# Nanobody substitutions at the surface of Dbac_0406

The target is the UPF0235 protein Dbac_0406, from Desulfovibrionales.

Target sequence: MCTDHPVFAGPAKNGGWRLGIWVQPGARKTEVAGLHGDFLKIRVQARAVDNKANSALTVFVSKILGIKASQVVIESGHASRQKNLLLDVEEEPDWKVFSEKALGKP

Starting nanobody, numbered sequentially along the chain: QVQLVESGGGLVRTGGSLRLSCAASGSGFRIYLTKWYRQAPGLQREWIATIISSNYAHYASSVEGRFTGSRENEETVYLYLNNLEPEDTAVYYCEVRFDDDDDDYWGQGTQVTVSS

Folding the sequences together gives this model.
Amino acid sequence: MCTDHPVFAGPAKNGGWRLGIWVQPGARKTEVAGLHGDFLKIRVQARAVDNKANSALTVFVSKILGIKASQVVIESGHASRQKNLLLDVEEEPDWKVFSEKALGKP
Amino acid sequence: QVQLVESGGGLVRTGGSLRLSCAASGSGFRIYLTKWYRQAPGLQREWIATIISSNYAHYASSVEGRFTGSRENEETVYLYLNNLEPEDTAVYYCEVRFDDDDDDYWGQGTQVTVSS
Repeated sequence: MCTDHPVFAGPAKNGGWRLGIWVQPGARKTEVAGLHGDFLKIRVQARAVDNKANSALTVFVSKILGIKASQVVIESGHASRQKNLLLDVEEEPDWKVFSEKALGKP
Repeated sequence: QVQLVESGGGLVRTGGSLRLSCAASGSGFRIYLTKWYRQAPGLQREWIATIISSNYAHYASSVEGRFTGSRENEETVYLYLNNLEPEDTAVYYCEVRFDDDDDDYWGQGTQVTVSS
């Protein structure tokens, strides 16, 4: 495949970038755990898909991207495992760095 | 009880190629993510790759460009080792994570020996 960005990421209509996330709650730690279709699967350390799980997700994603948590907004799916995140960024994220932090050396 | 078996190792000369496989049985679960490690005699186990699919993977710099992972199906993942060097000699291990399982599973390893 000859795309510049991962299958789960794309430019947002009004600027910024969006991420498709599949959330799995109840994990022992928050971490990337593969793909669910075209969505990035993230296990979260929270008992259910609620405000705590949403906060854990946005903090985790912001840390991987090196941006503020306030720059990661859940656009849809607040009570769903399938979520779309909006990244409030001026430039395309460095997907190589993203992959290194998400998939690299443990 | 899940059985995870690495295979495909062997003896090859420098510049040769091998295909390692990591196969699960007895689970009914799907592999979502595979990590590959290797351990040479007297050295610490080294992470070398994390494979979700052939288009979404990350490799250690020591093997990037030479090793390529792919998913054969939901229960079997391959690691293609190309342009092998004597420094690639090691026991290779896969670690898998299944769908809806919070545990990691390891195999017993497969030996790769590269002669000069």

All structures and binding effects described here are predicted by computation rather than measured experimentally.

## CDR2 and CDR3 on the helix and strands

The first step, His58Lys in CDR2, is predicted to weaken binding greatly. The histidine rests against Glu100 and Leu103 of the target's helix, whereas the lysine variant cannot be placed reliably. A flexible, charged chain may be a poor replacement for a compact ring here, even with a glutamate nearby. The starting nanobody remains the working design.

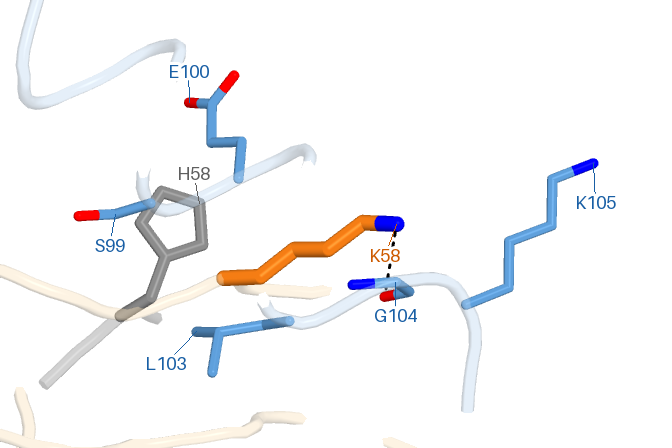
His58Lys near target Glu100 and Leu103, with the old side chain gray, the new one orange and target residues blue. These views use one predicted model apiece and draw its polar contacts as dashes; some don't hold up in repeat predictions, and the text doesn't count them.

Asp99Ser, in CDR3, leaves predicted affinity essentially unchanged and is not kept. The aspartate forms a salt bridge with target Lys41, while serine only grazes that residue and Gln24. This charge pair therefore appears dispensable.

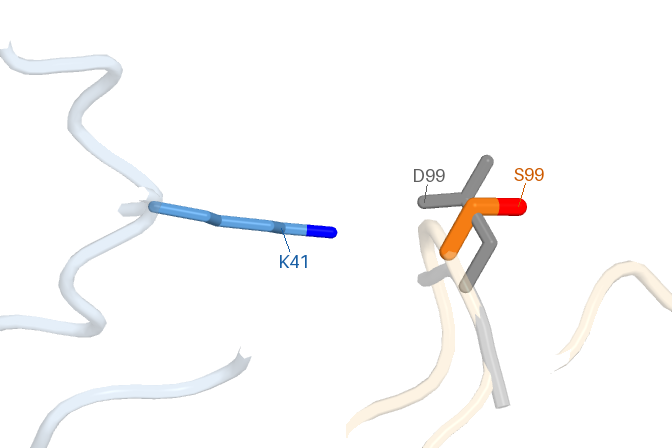
Asp99Ser beside target Lys41.

## CDR1 along the target's strands

With Tyr32Ser in CDR1 and Ala57Tyr in CDR2 together, predicted binding is stronger. Binder Tyr32 lies against target Lys41, whereas the smaller serine hydrogen-bonds to the backbone of target Ala33. The new Tyr57 brushes target Leu103, where alanine has no consistent contact, and binder Asp104 gains a salt bridge with target Arg43. Neither substitution can be credited alone, and both enter the working design.

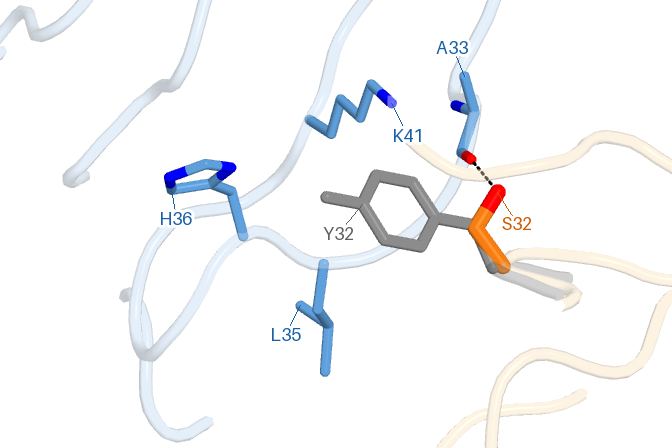
Tyr32Ser among target Ala33, Leu35, His36 and Lys41.

Predicted affinity decreases with Leu33Tyr in CDR1. Leucine covers target Ala33 and Gly34, but tyrosine retains only Ala33, and the salt bridge between binder Asp104 and target Arg43 disappears. The ring may be too bulky for this stretch of strand, and leucine stays.

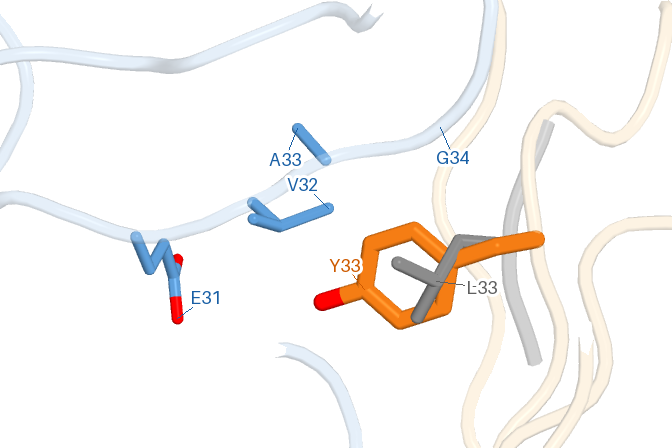
Leu33Tyr beside target Glu31 to Gly34.

Combining Leu33Thr with Asp103His in CDR3 also underperforms in silico. Threonine exchanges leucine's packing for a hydrogen bond to the backbone of target Ala33, histidine loses the aspartate's marginal contact with target Arg43, and the binder's Asp104 salt bridge is again absent. Lost nonpolar contact is a plausible cause, although the two effects cannot be separated. Neither substitution is retained.

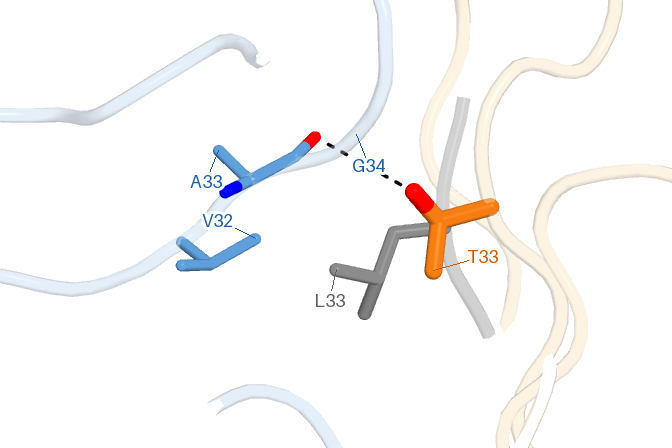
Leu33Thr beside target Val32, Ala33 and Gly34.

## The acidic stretch of CDR3

Asp103Ser makes no appreciable difference to predicted binding. Both side chains merely skim target Arg43, suggesting that the charge at this position contributes little. The working design keeps its aspartate.

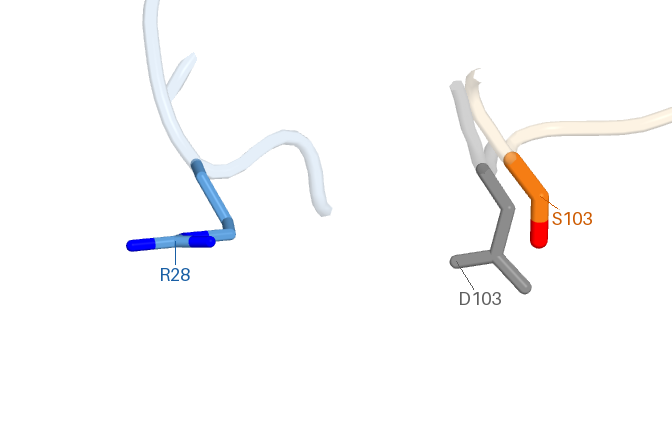
Asp103Ser near target Arg28.

At the next position, Asp104Gln performs about as well as the working design in silico and is not adopted. Aspartate pairs with target Arg43 but also sits near the like-charged target Glu31, while glutamine makes no lasting contact. Attraction and repulsion may roughly cancel, so that removing both has little effect.

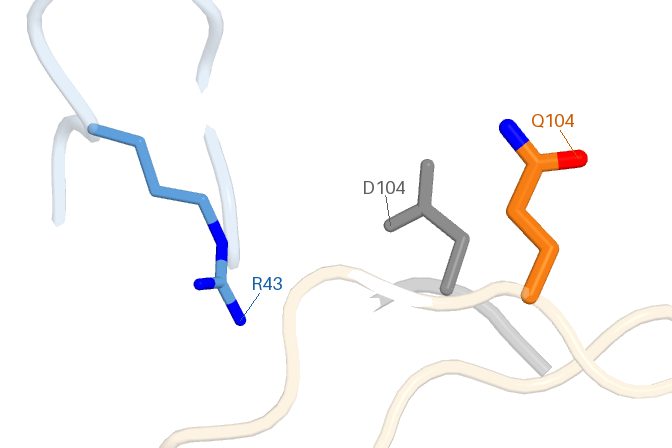
Asp104Gln near target Arg43.

## The helix face and neighbouring strands

Tyr56Arg, in CDR2, sharply decreases predicted affinity. The tyrosine lies against target Phe8, Ser99 and Leu103 and hydrogen-bonds to that serine. With arginine, no dependable binding geometry emerges, probably because a charged group is poorly suited to this largely nonpolar patch. Tyrosine is retained.

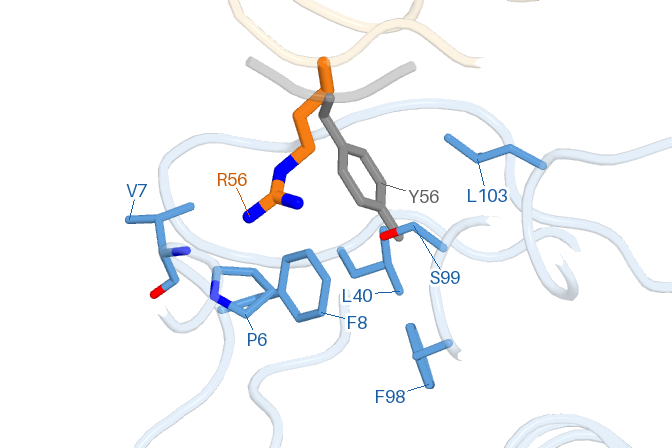
Tyr56Arg, superimposed on the earlier design's pose, near target Phe8, Leu40, Phe98, Ser99 and Leu103.

When Leu33Asn and Lys35Asn are introduced together in CDR1, predicted binding is much weaker. They remove the leucine that covers target Ala33 and Gly34 and the lysine that forms a salt bridge with target Glu31. The resulting complex is too uncertain to show which loss matters more, and the pair is discarded.

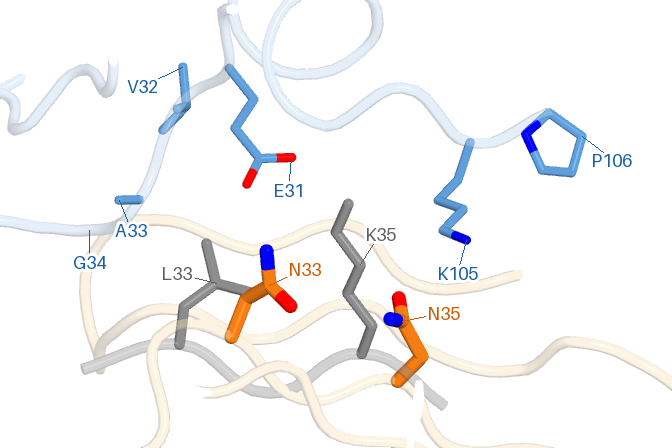
Leu33Asn and Lys35Asn near target Glu31 to Gly34, Lys105 and Pro106.

Asp103Glu, in CDR3, leaves predicted binding much as it is and is set aside. The longer acid comes within reach of target Arg28 as well as Arg43, but engages neither firmly. As with serine, the result points to a peripheral position.

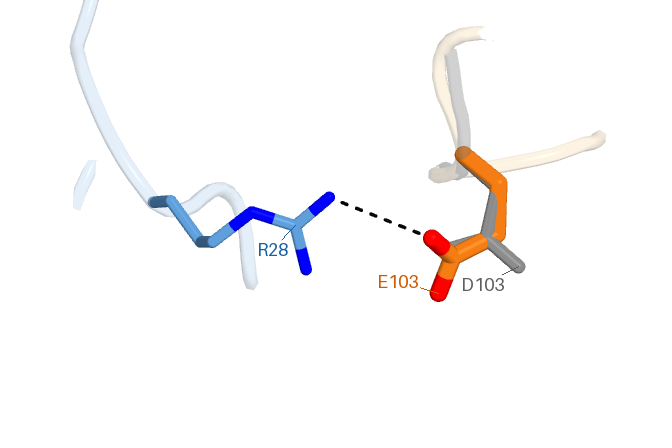
Asp103Glu near target Arg28.

Leu33Phe in CDR1 underperforms severely in silico. In place of leucine's fit against target Ala33 and Gly34, there is no reliable arrangement of the complex. Since tyrosine also fares poorly, the difficulty seems to be the size and rigidity of an aromatic ring, which hydrophobicity does not offset. Leucine remains.

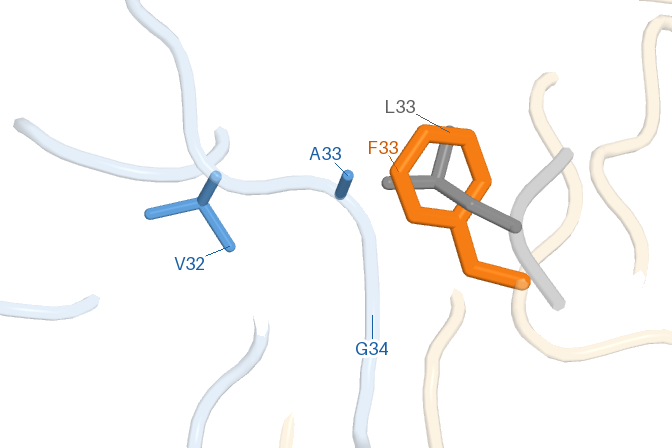
Leu33Phe beside target Val32, Ala33 and Gly34.

Predicted affinity increases with Tyr56Phe in CDR2. Removing the hydroxyl sacrifices the hydrogen bond to target Ser99, but the ring keeps its neighbours and additionally reaches target Leu40 and Phe98. Binder Ile52 also gains contact with target Leu103. A wholly nonpolar ring appears to settle further into the patch between helix and strand, and Phe56 joins the working design.

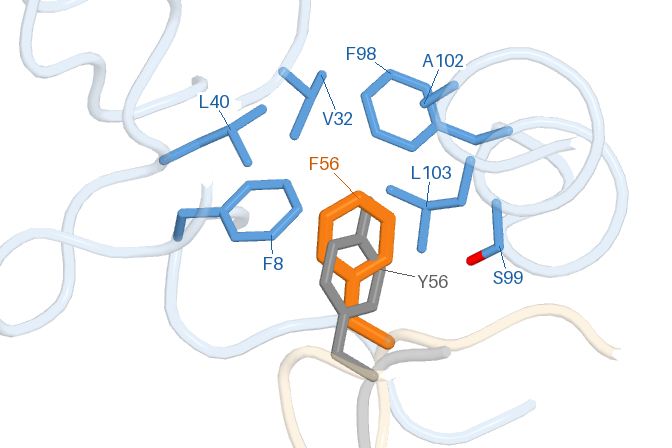
Tyr56Phe among target Phe8, Leu40, Phe98, Ser99, Ala102 and Leu103.

The pairing of Ile52Thr in CDR2 with Phe98Leu in CDR3 is predicted to weaken binding substantially and is dropped. Ile52 spans target Gly34, Leu35 and Leu103, whereas binder Phe98 has only a glancing contact with target Lys41. The variant yields no trustworthy structure. A smaller, more polar residue at 52 is the likelier cause, but this step does not isolate it.

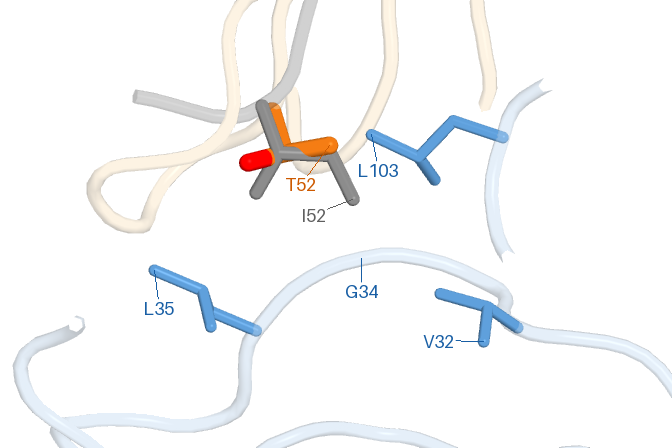
Ile52Thr, overlaid on the earlier design's pose, near target Val32, Gly34, Leu35 and Leu103.

## CDR1 and CDR3 around the target's Ala33 and Arg43

Ser32Ile, in CDR1, has a neutral effect on predicted affinity. In this background, serine and isoleucine alike make only light contact with target Ala33, Gly34, Leu35 and Lys41. The added nonpolar bulk apparently finds nothing to fill, and serine stays.

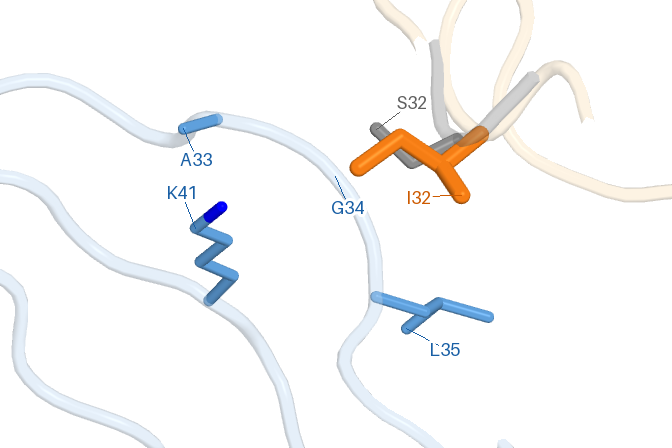
Ser32Ile near target Ala33, Gly34, Leu35 and Lys41.

Leu33Asn in CDR1, now with Asp102Lys in CDR3, matches the working design in silico and is not carried forward. Asparagine replaces leucine's packing with a hydrogen bond to the backbone of target Ala33. Lysine loses the aspartate's hydrogen bonds with target Gln24 and Arg43, though new contacts by binder His58 and Asp101 may compensate. Asn33 can thus be tolerated, which casts suspicion on Lys35Asn in the earlier pair, although the backgrounds differ.

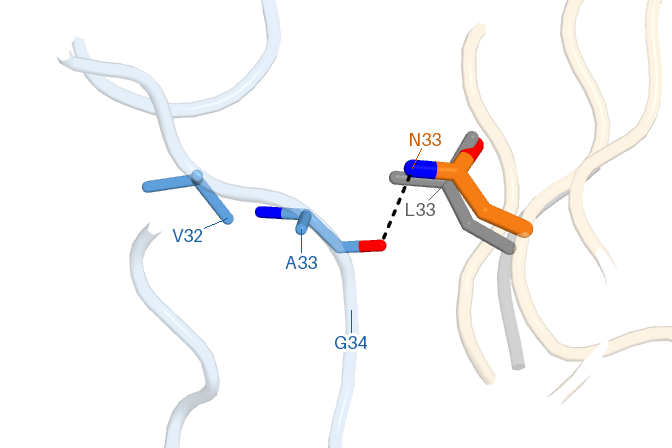
Leu33Asn beside target Val32, Ala33 and Gly34.

With Arg97Thr in CDR3, predicted binding is much stronger. The arginine forms a salt bridge with target Glu31 and a hydrogen bond to the backbone of target Val32, but it also presses against the like-charged target Arg43. Threonine only brushes target Ala33, Lys41 and Arg43, while the backbone of binder Asp101 gains a hydrogen bond to Lys41. Relief of repulsion and crowding probably outweighs the lost bonds, letting the loop settle against the strand. Thr97 enters the working design.

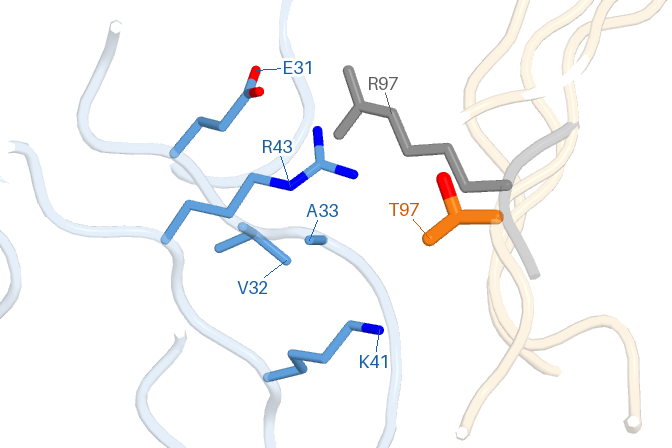
Arg97Thr among target Glu31, Val32, Ala33, Lys41 and Arg43.

## The nonpolar patch and the target's His36

Phe56Tyr, which restores the hydroxyl in CDR2, causes a large decrease in predicted affinity. Tyrosine keeps contact with target Phe8, Phe98, Ser99 and Leu103 but loses Leu40 and Ala102, and a regained salt bridge between binder Lys35 and target Glu31 does not make up the difference. Both directions of this exchange suggest that the patch disfavors a polar tip on the ring. Phenylalanine stays.

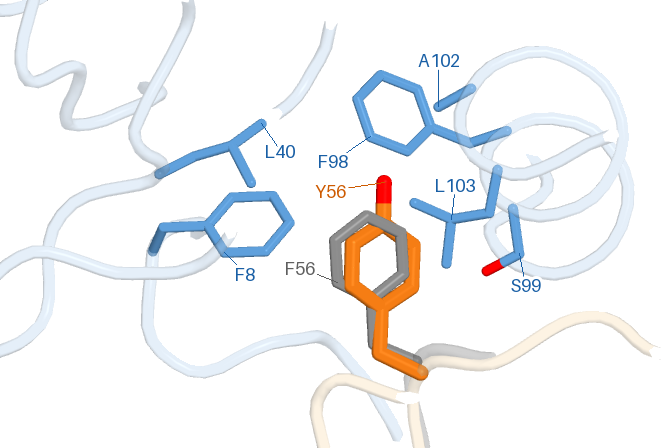
Phe56Tyr among target Phe8, Leu40, Phe98, Ser99, Ala102 and Leu103.

Asp99Ser in CDR3, tested in this newer background, again leaves predicted binding about the same and is not kept. Either residue hydrogen-bonds through its backbone to target His36, and serine adds a bond to the backbone of target Leu35. The shared main-chain contact may explain why the side chain matters little.

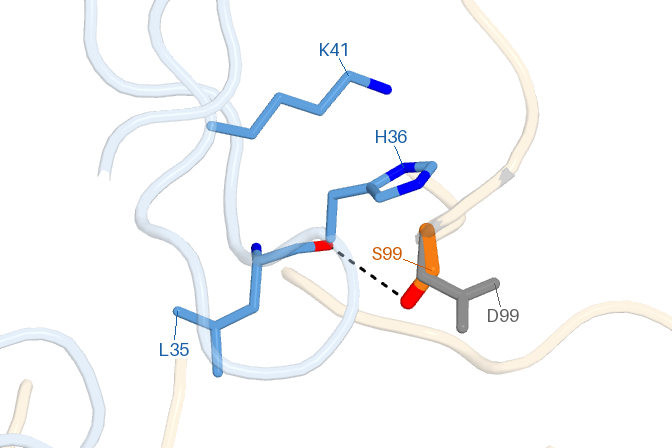
Asp99Ser near target Leu35, His36 and Lys41.

## What the target asks of a binder

The best design overall carries Tyr32Ser, Tyr56Phe, Ala57Tyr and Arg97Thr. Its predicted binding is much stronger than that of the starting nanobody, and its interface is modelled with confidence.

Final sequence: QVQLVESGGGLVRTGGSLRLSCAASGSGFRISLTKWYRQAPGLQREWIATIISSNFYHYASSVEGRFTGSRENEETVYLYLNNLEPEDTAVYYCEVTFDDDDDDYWGQGTQVTVSS

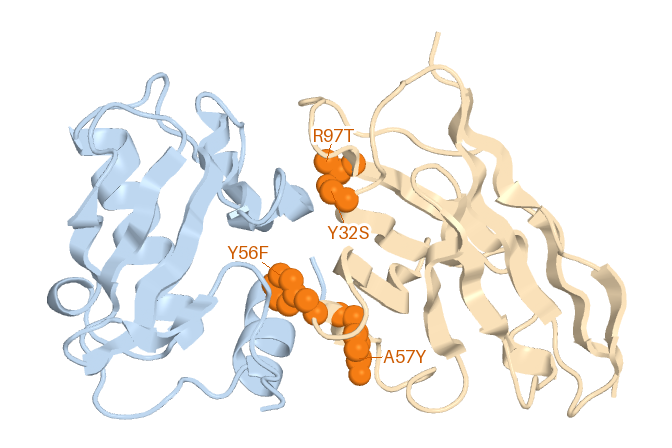
The final complex, with the target pale blue, the binder pale orange and side chains that differ from the start as orange spheres.

The predictions favor a nonpolar CDR2 surface against the target's helix and adjoining strands. Binder position 56 is best served by phenylalanine, which contacts target Phe8, Leu40, Phe98, Ser99, Ala102 and Leu103. Binder Thr50, Ile52 and His58 also gather around that leucine, and framework Trp47 covers target Gly104 to Pro106, although Thr50 and Trp47 remain untested.

In CDR1, leucine at 33 suits the small target residues Ala33 and Gly34, with asparagine tolerated in one combination, while position 32 accepts serine or isoleucine. In CDR3, the predictions favor a small, uncharged residue at 97, with binder residues 98 to 102 making mainly backbone hydrogen bonds to target Gln24, His36, Lys41 and Arg43. Binder Asp102 and Asp104 pair with target Arg81 and Arg43 respectively, but the individual charges at 99, 103 and 104 appear dispensable where tested.

The choices predicted to weaken binding are aromatic rings at binder position 33, tyrosine or arginine at 56, lysine at 58 and arginine at 97. Replacing binder Ile52 or Lys35 also warrants caution, though that evidence comes only from paired substitutions.